# Side-chain swaps in a minibinder for 4-oxalocrotonate tautomerase

The binder covers a surface of 4-oxalocrotonate tautomerase from Micrococcaceae where a helix lies beside several strands, mixing hydrophobic side chains with charged ones. The 81-residue minibinder meets it mainly through its second helix. Every structure and binding outcome here is computed, and none is measured.

Target sequence: MQTTIDLPIVVTATDRASMERQLDEAVGAALTHAMREGRQGILVTQHDHASFTVDLSDAVPFGLTRELKER

Starting binder: SKLSKEELIEIGRKIAEEILKEVEKEEGGSDETYLVLWVLKKDIENAQSKEELEETLRRLKKVAPSSFRKDIIELIKEVAQ

The predicted pose of the binder on its target:
Amino acid sequence: MQTTIDLPIVVTATDRASMERQLDEAVGAALTHAMREGRQGILVTQHDHASFTVDLSDAVPFGLTRELKER
Amino acid sequence: SKLSKEELIEIGRKIAEEILKEVEKEEGGSDETYLVLWVLKKDIENAQSKEELEETLRRLKKVAPSSFRKDIIELIKEVAQ
């Protein structure tokens, strides 16, 4: 069953306040998914200075959030 | 005995929050460094066990400004008890 928010969530922001607000919302949504399944952690990938994705990942232990910088 | 998991999490969250404020204010805040610290704060908030909390605090210690390392080390000791 999918919740009201689809993963991955794409975040595009150019100022820190907007970035934090959007990432906080995205991580909160991802956490809801993660807690339902109990299997995956949360991966925040930074693609560039203003672009991120938030998703569940088997590479991240359940209960943890990790960041990945592409380049 | 000692502090509960929830109390230890709150102490860690406050330390991480102060680190974020300091990094943003003093250094002009590298977006990369800020993101790492922000993610660590989220891990502290969401820790499900003292073991997870300890692991996260050790990662925080590695990236935090040196002025915060004593506070982090002391919290790690409390969590490990």

Each variant makes one swap in the incumbent, the best design up to that point, and is compared with it.

## L35K

Is L35K likely to gain or lose affinity for the target?

Result: Likely neither; predicted affinity holds. Leu35, on the binder's second helix, rests against the target's Gln46 and Phe52. Lysine finds no lasting partner and the binder adopts a different pose, so the tie does not show that a charge suits the original site. Leucine stays.

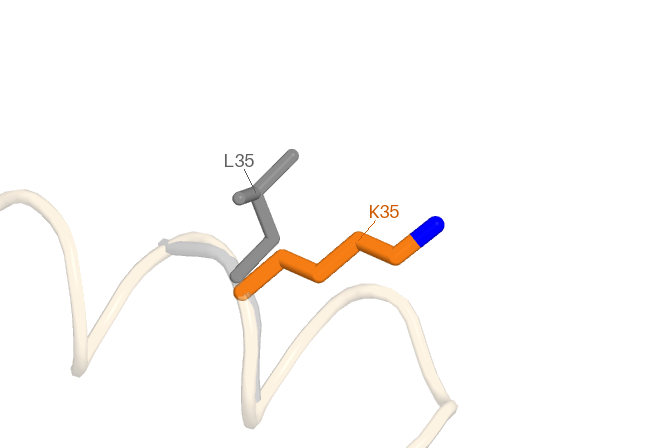
L35K, with the old binder laid onto the new pose, the old side chain gray and the new orange; target residues would be blue, but none is near enough to draw. Dashes in these pictures mark polar contacts in a single prediction; the text follows the consensus of the predictions, so the two can differ.

## Y34H

What is the binding consequence of Y34H?

Result: Reduced binding is predicted. The binder's Tyr34 lies against Arg16 and Glu20 on the target helix and hydrogen-bonds to Glu20. With histidine, no reliable pose emerges. The smaller ring may lack the reach to make both contacts.

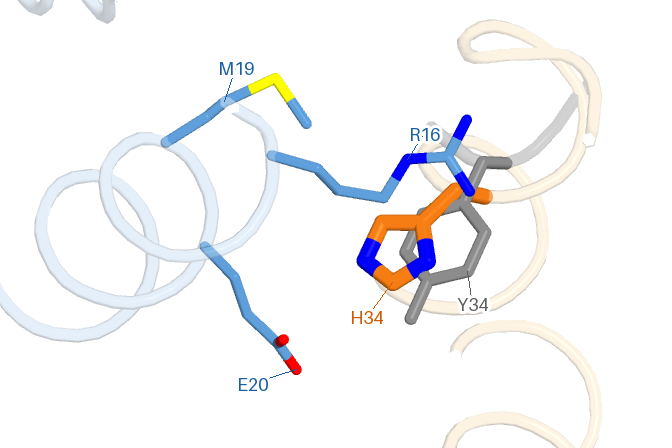
Y34H beside the target's Arg16, Met19 and Glu20.

## K42G

Does K42G make a stronger binder, a weaker one, or no change?

Result: A weaker binder, by prediction. Lys42, further along the second helix, forms a salt bridge with the target's Asp24. Glycine leaves the pose uncertain, plausibly because it removes that charge pair and also tends to loosen helices.

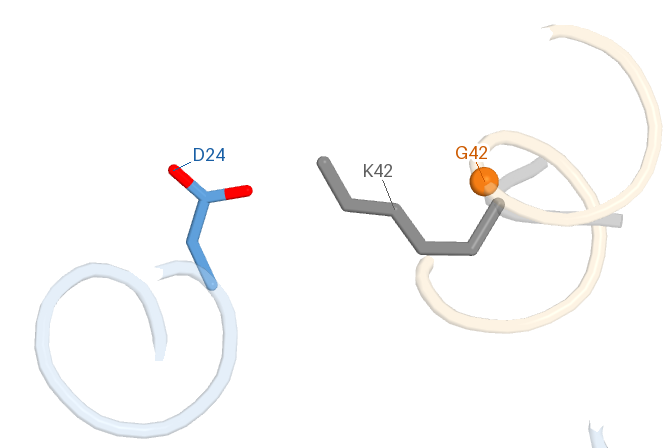
K42G beside the target's Asp24.

## L35M

Which direction does affinity move with L35M?

Result: Downward, in the prediction. Leucine's fit against the target's Gln46 and Phe52 gives way to a complex that cannot be placed with confidence. Methionine is also hydrophobic, so leucine's branched shape may matter here.

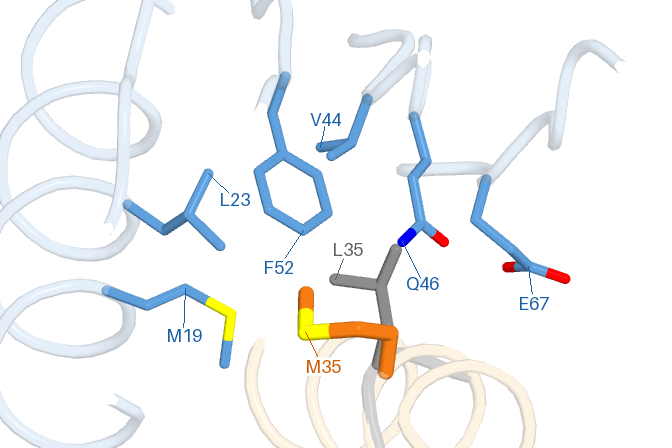
L35M among the target's Val44, Gln46, Phe52 and Glu67.

## E32D

Is E32D worth making?

Result: Not for binding; no change is expected. Near the start of the binder's second helix, Glu32 touches the target's Lys69 and forms a salt bridge with it. The shorter aspartate does both as well, suggesting that either length of acid serves. The incumbent keeps glutamate.

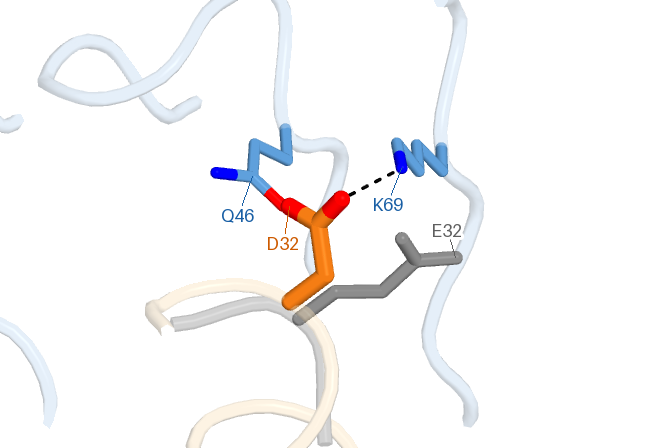
E32D near the target's Gln46 and Lys69.

## S30T

Does the S30T variant hold onto the target as well as before?

Result: Yes, about as well, as modelled. Ser30, in the loop before the binder's second helix, only grazes the target's Arg16, and threonine makes no persistent contact. There seems little to lose here, and the swap is not kept.

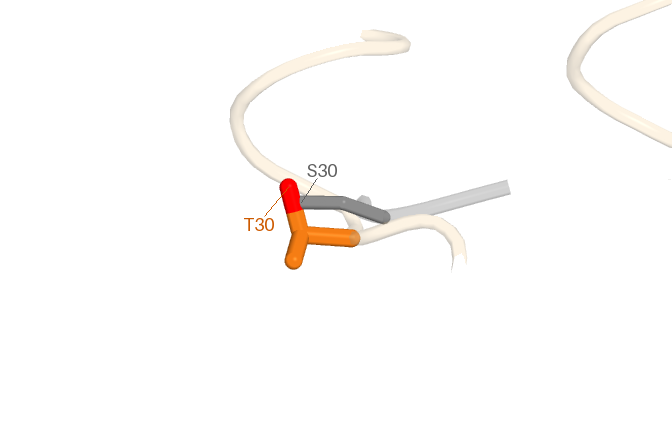
S30T, with no target residue near enough to draw.

## D31E

Is D31E likely to gain or lose affinity?

Result: Likely neither; computed affinity stays level. Asp31, at the start of the binder's second helix, forms a salt bridge with the target's Arg16. Glutamate preserves it, and the extra length brings no evident benefit. The incumbent is unchanged.

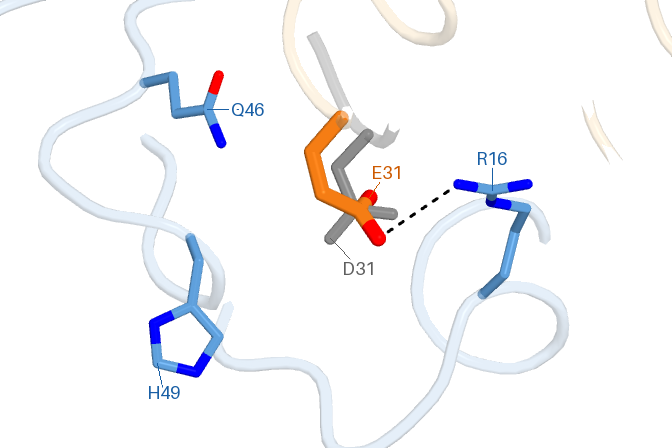
D31E near the target's Arg16, Gln46 and His49.

## W38F

What does W38F mean for binding?

Result: Enhanced binding is predicted. Trp38, midway along the binder's second helix, presses against the target's Glu20, Leu23, Asp24 and Val27. Phenylalanine keeps the last three, and the binder's Lys42 now settles against Asp24 and Val27.

The smaller ring may let the helices nest more closely, enough to outweigh a new like-charge approach between the binder's Glu24 and the target's Glu20. This variant becomes the incumbent.

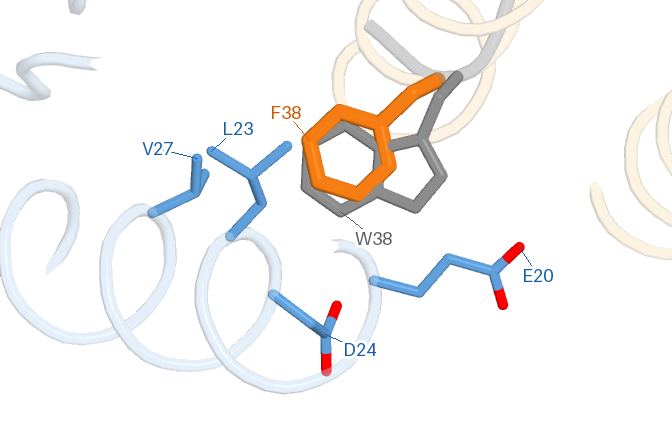
W38F against the target's Glu20, Leu23, Asp24 and Val27.

## L35V

Where does L35V belong: stronger binder, weaker binder, or no change?

Result: A much weaker binder is predicted. In the incumbent, Leu35 touches the target's Phe52 and Glu67; valine yields no dependable pose. It is shorter and less comfortable in a helix. Since lysine and methionine also fail to reproduce the pose convincingly, this arrangement seems to need leucine's particular shape.

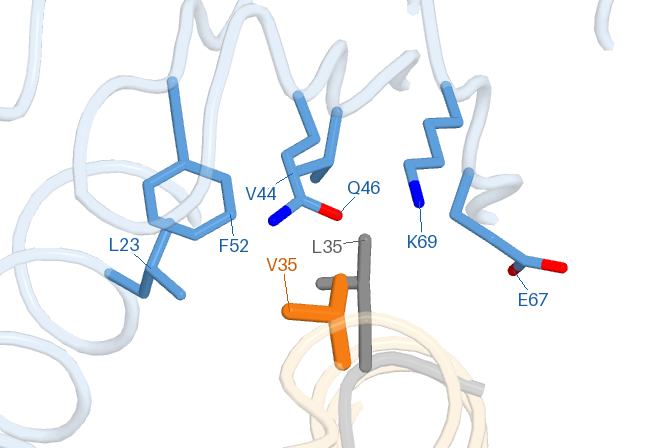
L35V among the target's Leu23, Val44, Phe52 and Glu67.

## D43N

Which way does affinity go with D43N?

Result: Upward, by prediction. Asp43, late in the binder's second helix, touches the target's Leu64 and Thr65, hydrogen-bonds to the Thr65 backbone and forms a salt bridge with Arg66. Asparagine keeps only the Thr65 contact and backbone bond.

The contact changes alone do not explain the gain. A neutral amide may cost less to bury against a strand, and it can donate hydrogen bonds as well as accept them. The incumbent now carries W38F/D43N.

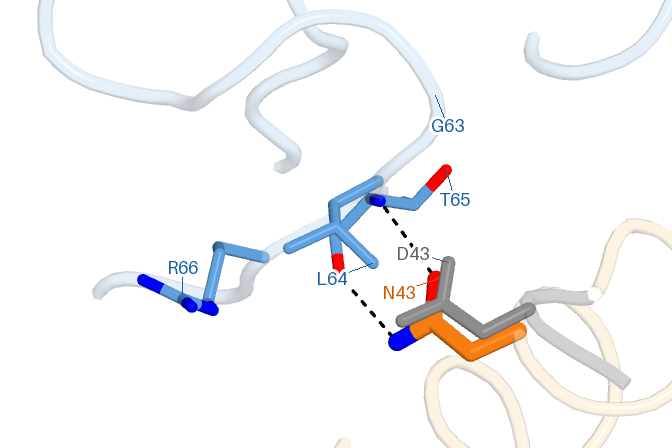
D43N beside the target's Gly63, Leu64, Thr65 and Arg66.

## F38Y

Would F38Y be worthwhile?

Result: Not for binding, which is expected to stay the same. The binder's Phe38 covers the target's Leu23, Asp24 and Val27. Tyrosine touches Glu20 and Leu23, and hydrogen-bonds to the Asp24 side chain and the backbone of Leu23 and Asp24.

The repulsion between the binder's Glu24 and the target's Glu20 disappears, but so do the contacts of the binder's Tyr38 with Val27 and Tyr34 with Glu20. Gains and losses may cancel, and phenylalanine stays.

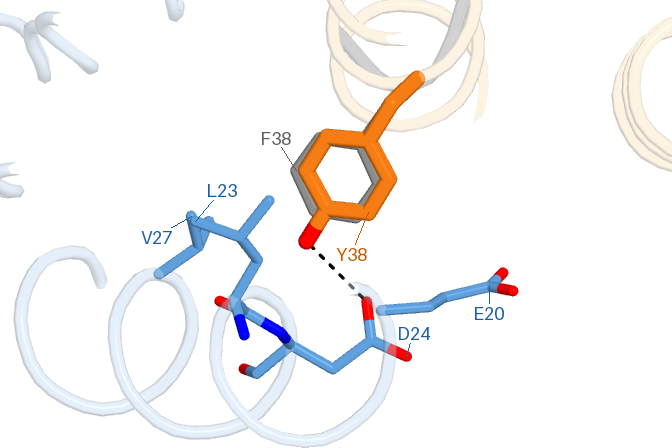
F38Y against the target's Glu20, Leu23, Asp24 and Val27.

## V39Y

Does the V39Y variant keep its grip on the target?

Result: No, it is predicted to hold on far less well. Val39, on the binder's second helix, sits against Thr65 and Arg66 of a target strand. Tyrosine leaves no trustworthy pose, probably because its ring is too large for that space.

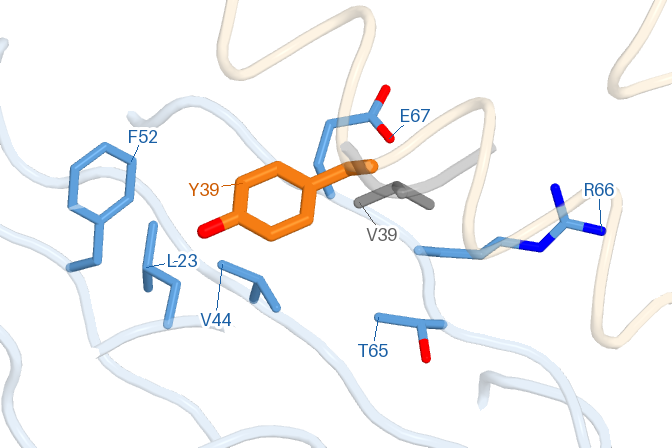
V39Y near the target's Val44, Thr65, Arg66 and Glu67.

## V39H

Should V39H be expected to gain or lose affinity?

Result: A large loss is expected. Valine's contact with the target's Thr65 and Arg66 again gives way to an unresolved pose. Histidine is smaller than tyrosine, but both put a ring with a polar group where a compact hydrophobic side chain seems to fit. Valine stays.

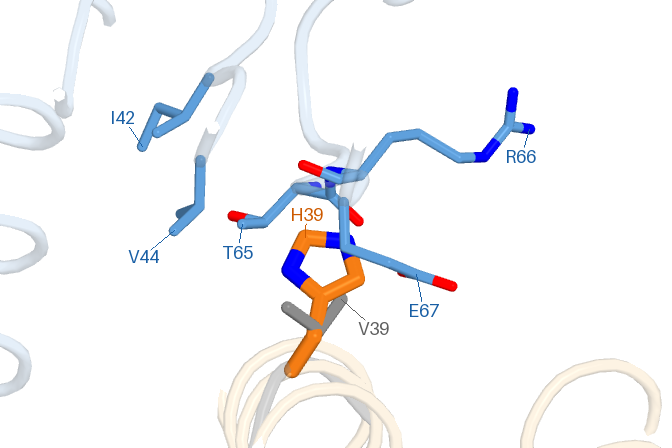
V39H laid onto the earlier design's pose, near the target's Val44, Thr65, Arg66 and Glu67.

## K42E

How does K42E affect binding?

Result: Sharply reduced binding is predicted. The binder's Lys42 lies against the target's Val27 and pairs with Asp24. Glutamate still touches Val27 but puts a negative charge next to Asp24, and a new salt bridge from the binder's Arg59 to the target's Glu67 does not compensate. Together with the glycine variant, this suggests that the positive charge matters.

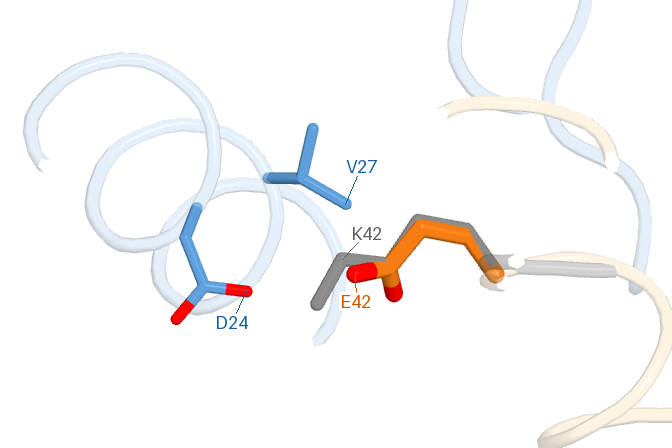
K42E beside the target's Asp24 and Val27.

## D31S

Is the D31S binder stronger, weaker or unchanged?

Result: No change is predicted. Serine gives up the salt bridge from the binder's Asp31 to the target's Arg16 and finds no stable partner, while the binder's Asn46 picks up the target's Leu31. Either the bridge is worth little or the new contact offsets it. The swap is not adopted.

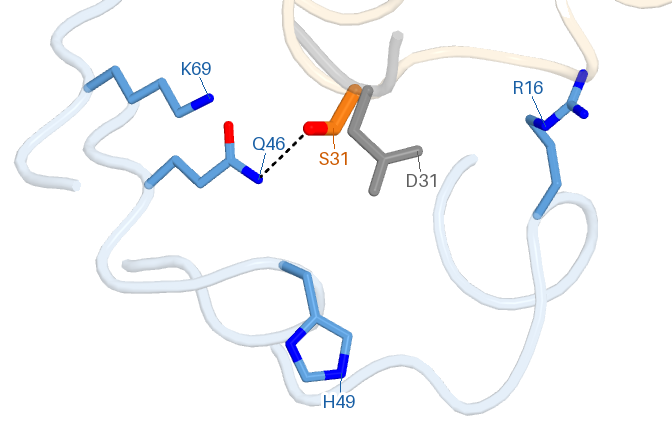
D31S near the target's Arg16, Gln46, His49 and Lys69.

## D31N

In which direction does D31N shift affinity?

Result: Upward, as computed. Asparagine replaces aspartate's salt bridge to the target's Arg16 with a hydrogen bond, touches Met19 and bonds to the His49 backbone. The binder's Glu24 now pairs with Arg16 and no longer crowds the target's Glu20, while the binder's Leu35 reaches Val44.

Serine also removes the charge without a gain, so the amide's own contacts probably matter. The incumbent becomes D31N/W38F/D43N.

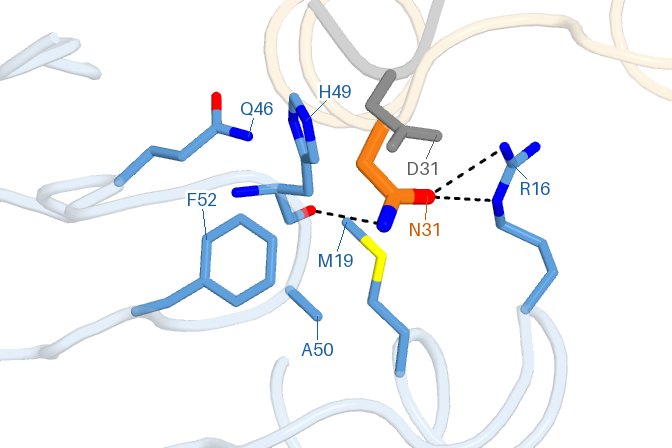
D31N among the target's Arg16, Met19, His49 and Phe52.

## Q48L

Is there a reason to make Q48L?

Result: Not for binding; no change is predicted. Gln48, in the loop after the binder's second helix, just brushes the target's Met35. Leucine rests against Phe62 instead, but this hydrophobic contact at the rim appears to add little. Glutamine stays.

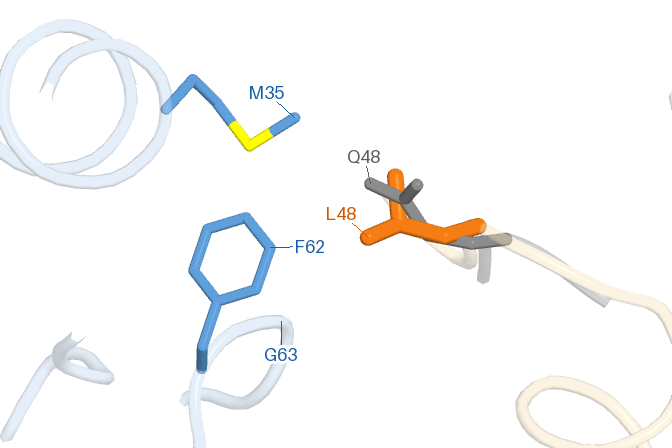
Q48L near the target's Met35, Phe62 and Gly63.

## G29V

Does the G29V variant hold on as well as the incumbent?

Result: Yes, about equally well in the prediction. The binder's loop residue Gly29 hydrogen-bonds to the target's Arg16 through its backbone, which valine can also do. The salt bridge from the binder's Glu24 to Arg16 is lost at no clear cost. Glycine is retained.

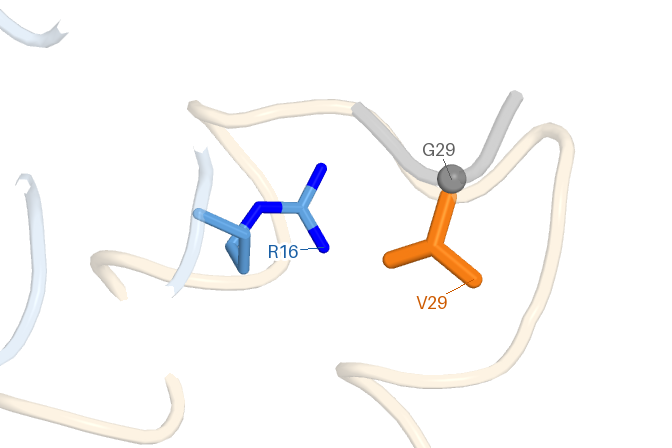
G29V beside the target's Arg16.

## The resulting design: D31N/W38F/D43N

The best design overall carries these three swaps. It is predicted to bind far better than the starting binder, with a confidently modelled interface.

Final binder: SKLSKEELIEIGRKIAEEILKEVEKEEGGSNETYLVLFVLKKNIENAQSKEELEETLRRLKKVAPSSFRKDIIELIKEVAQ

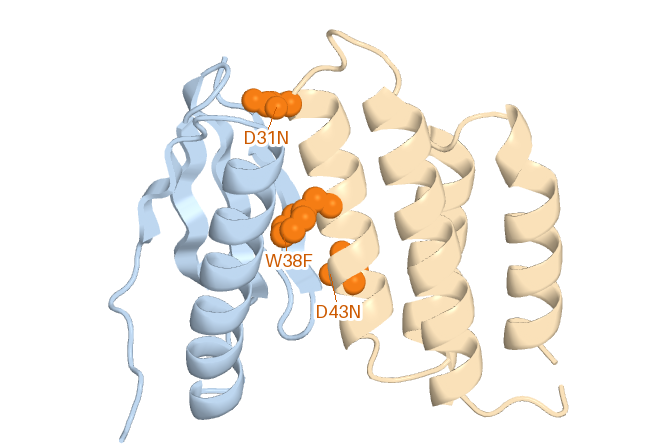
The whole final complex, with the target pale blue, the binder pale orange and the side chains that differ from the start as orange spheres.

## What does this target want from a binder?

The predictions favor a helix with a closely fitted hydrophobic center: the binder's Leu35 against the target's Val44, Phe52 and Glu67, and its compact Val39 against Thr65 and Arg66. Facing the target helix, they favor Tyr34 over Arg16, Met19 and Glu20, a phenylalanine or tyrosine at binder position 38 over Leu23, and a positive Lys42 opposite Asp24.

At binder positions 31 and 43, they prefer asparagines that hydrogen-bond to the target backbone over aspartates that form salt bridges. Either acid serves at position 32, opposite the target's Lys69, and the swaps tried at loop positions 29, 30 and 48 make little difference.

In the binder, the predictions argue against replacing Leu35, and against histidine at 34, tryptophan at 38, rings at 39, and glycine or a negative charge at 42.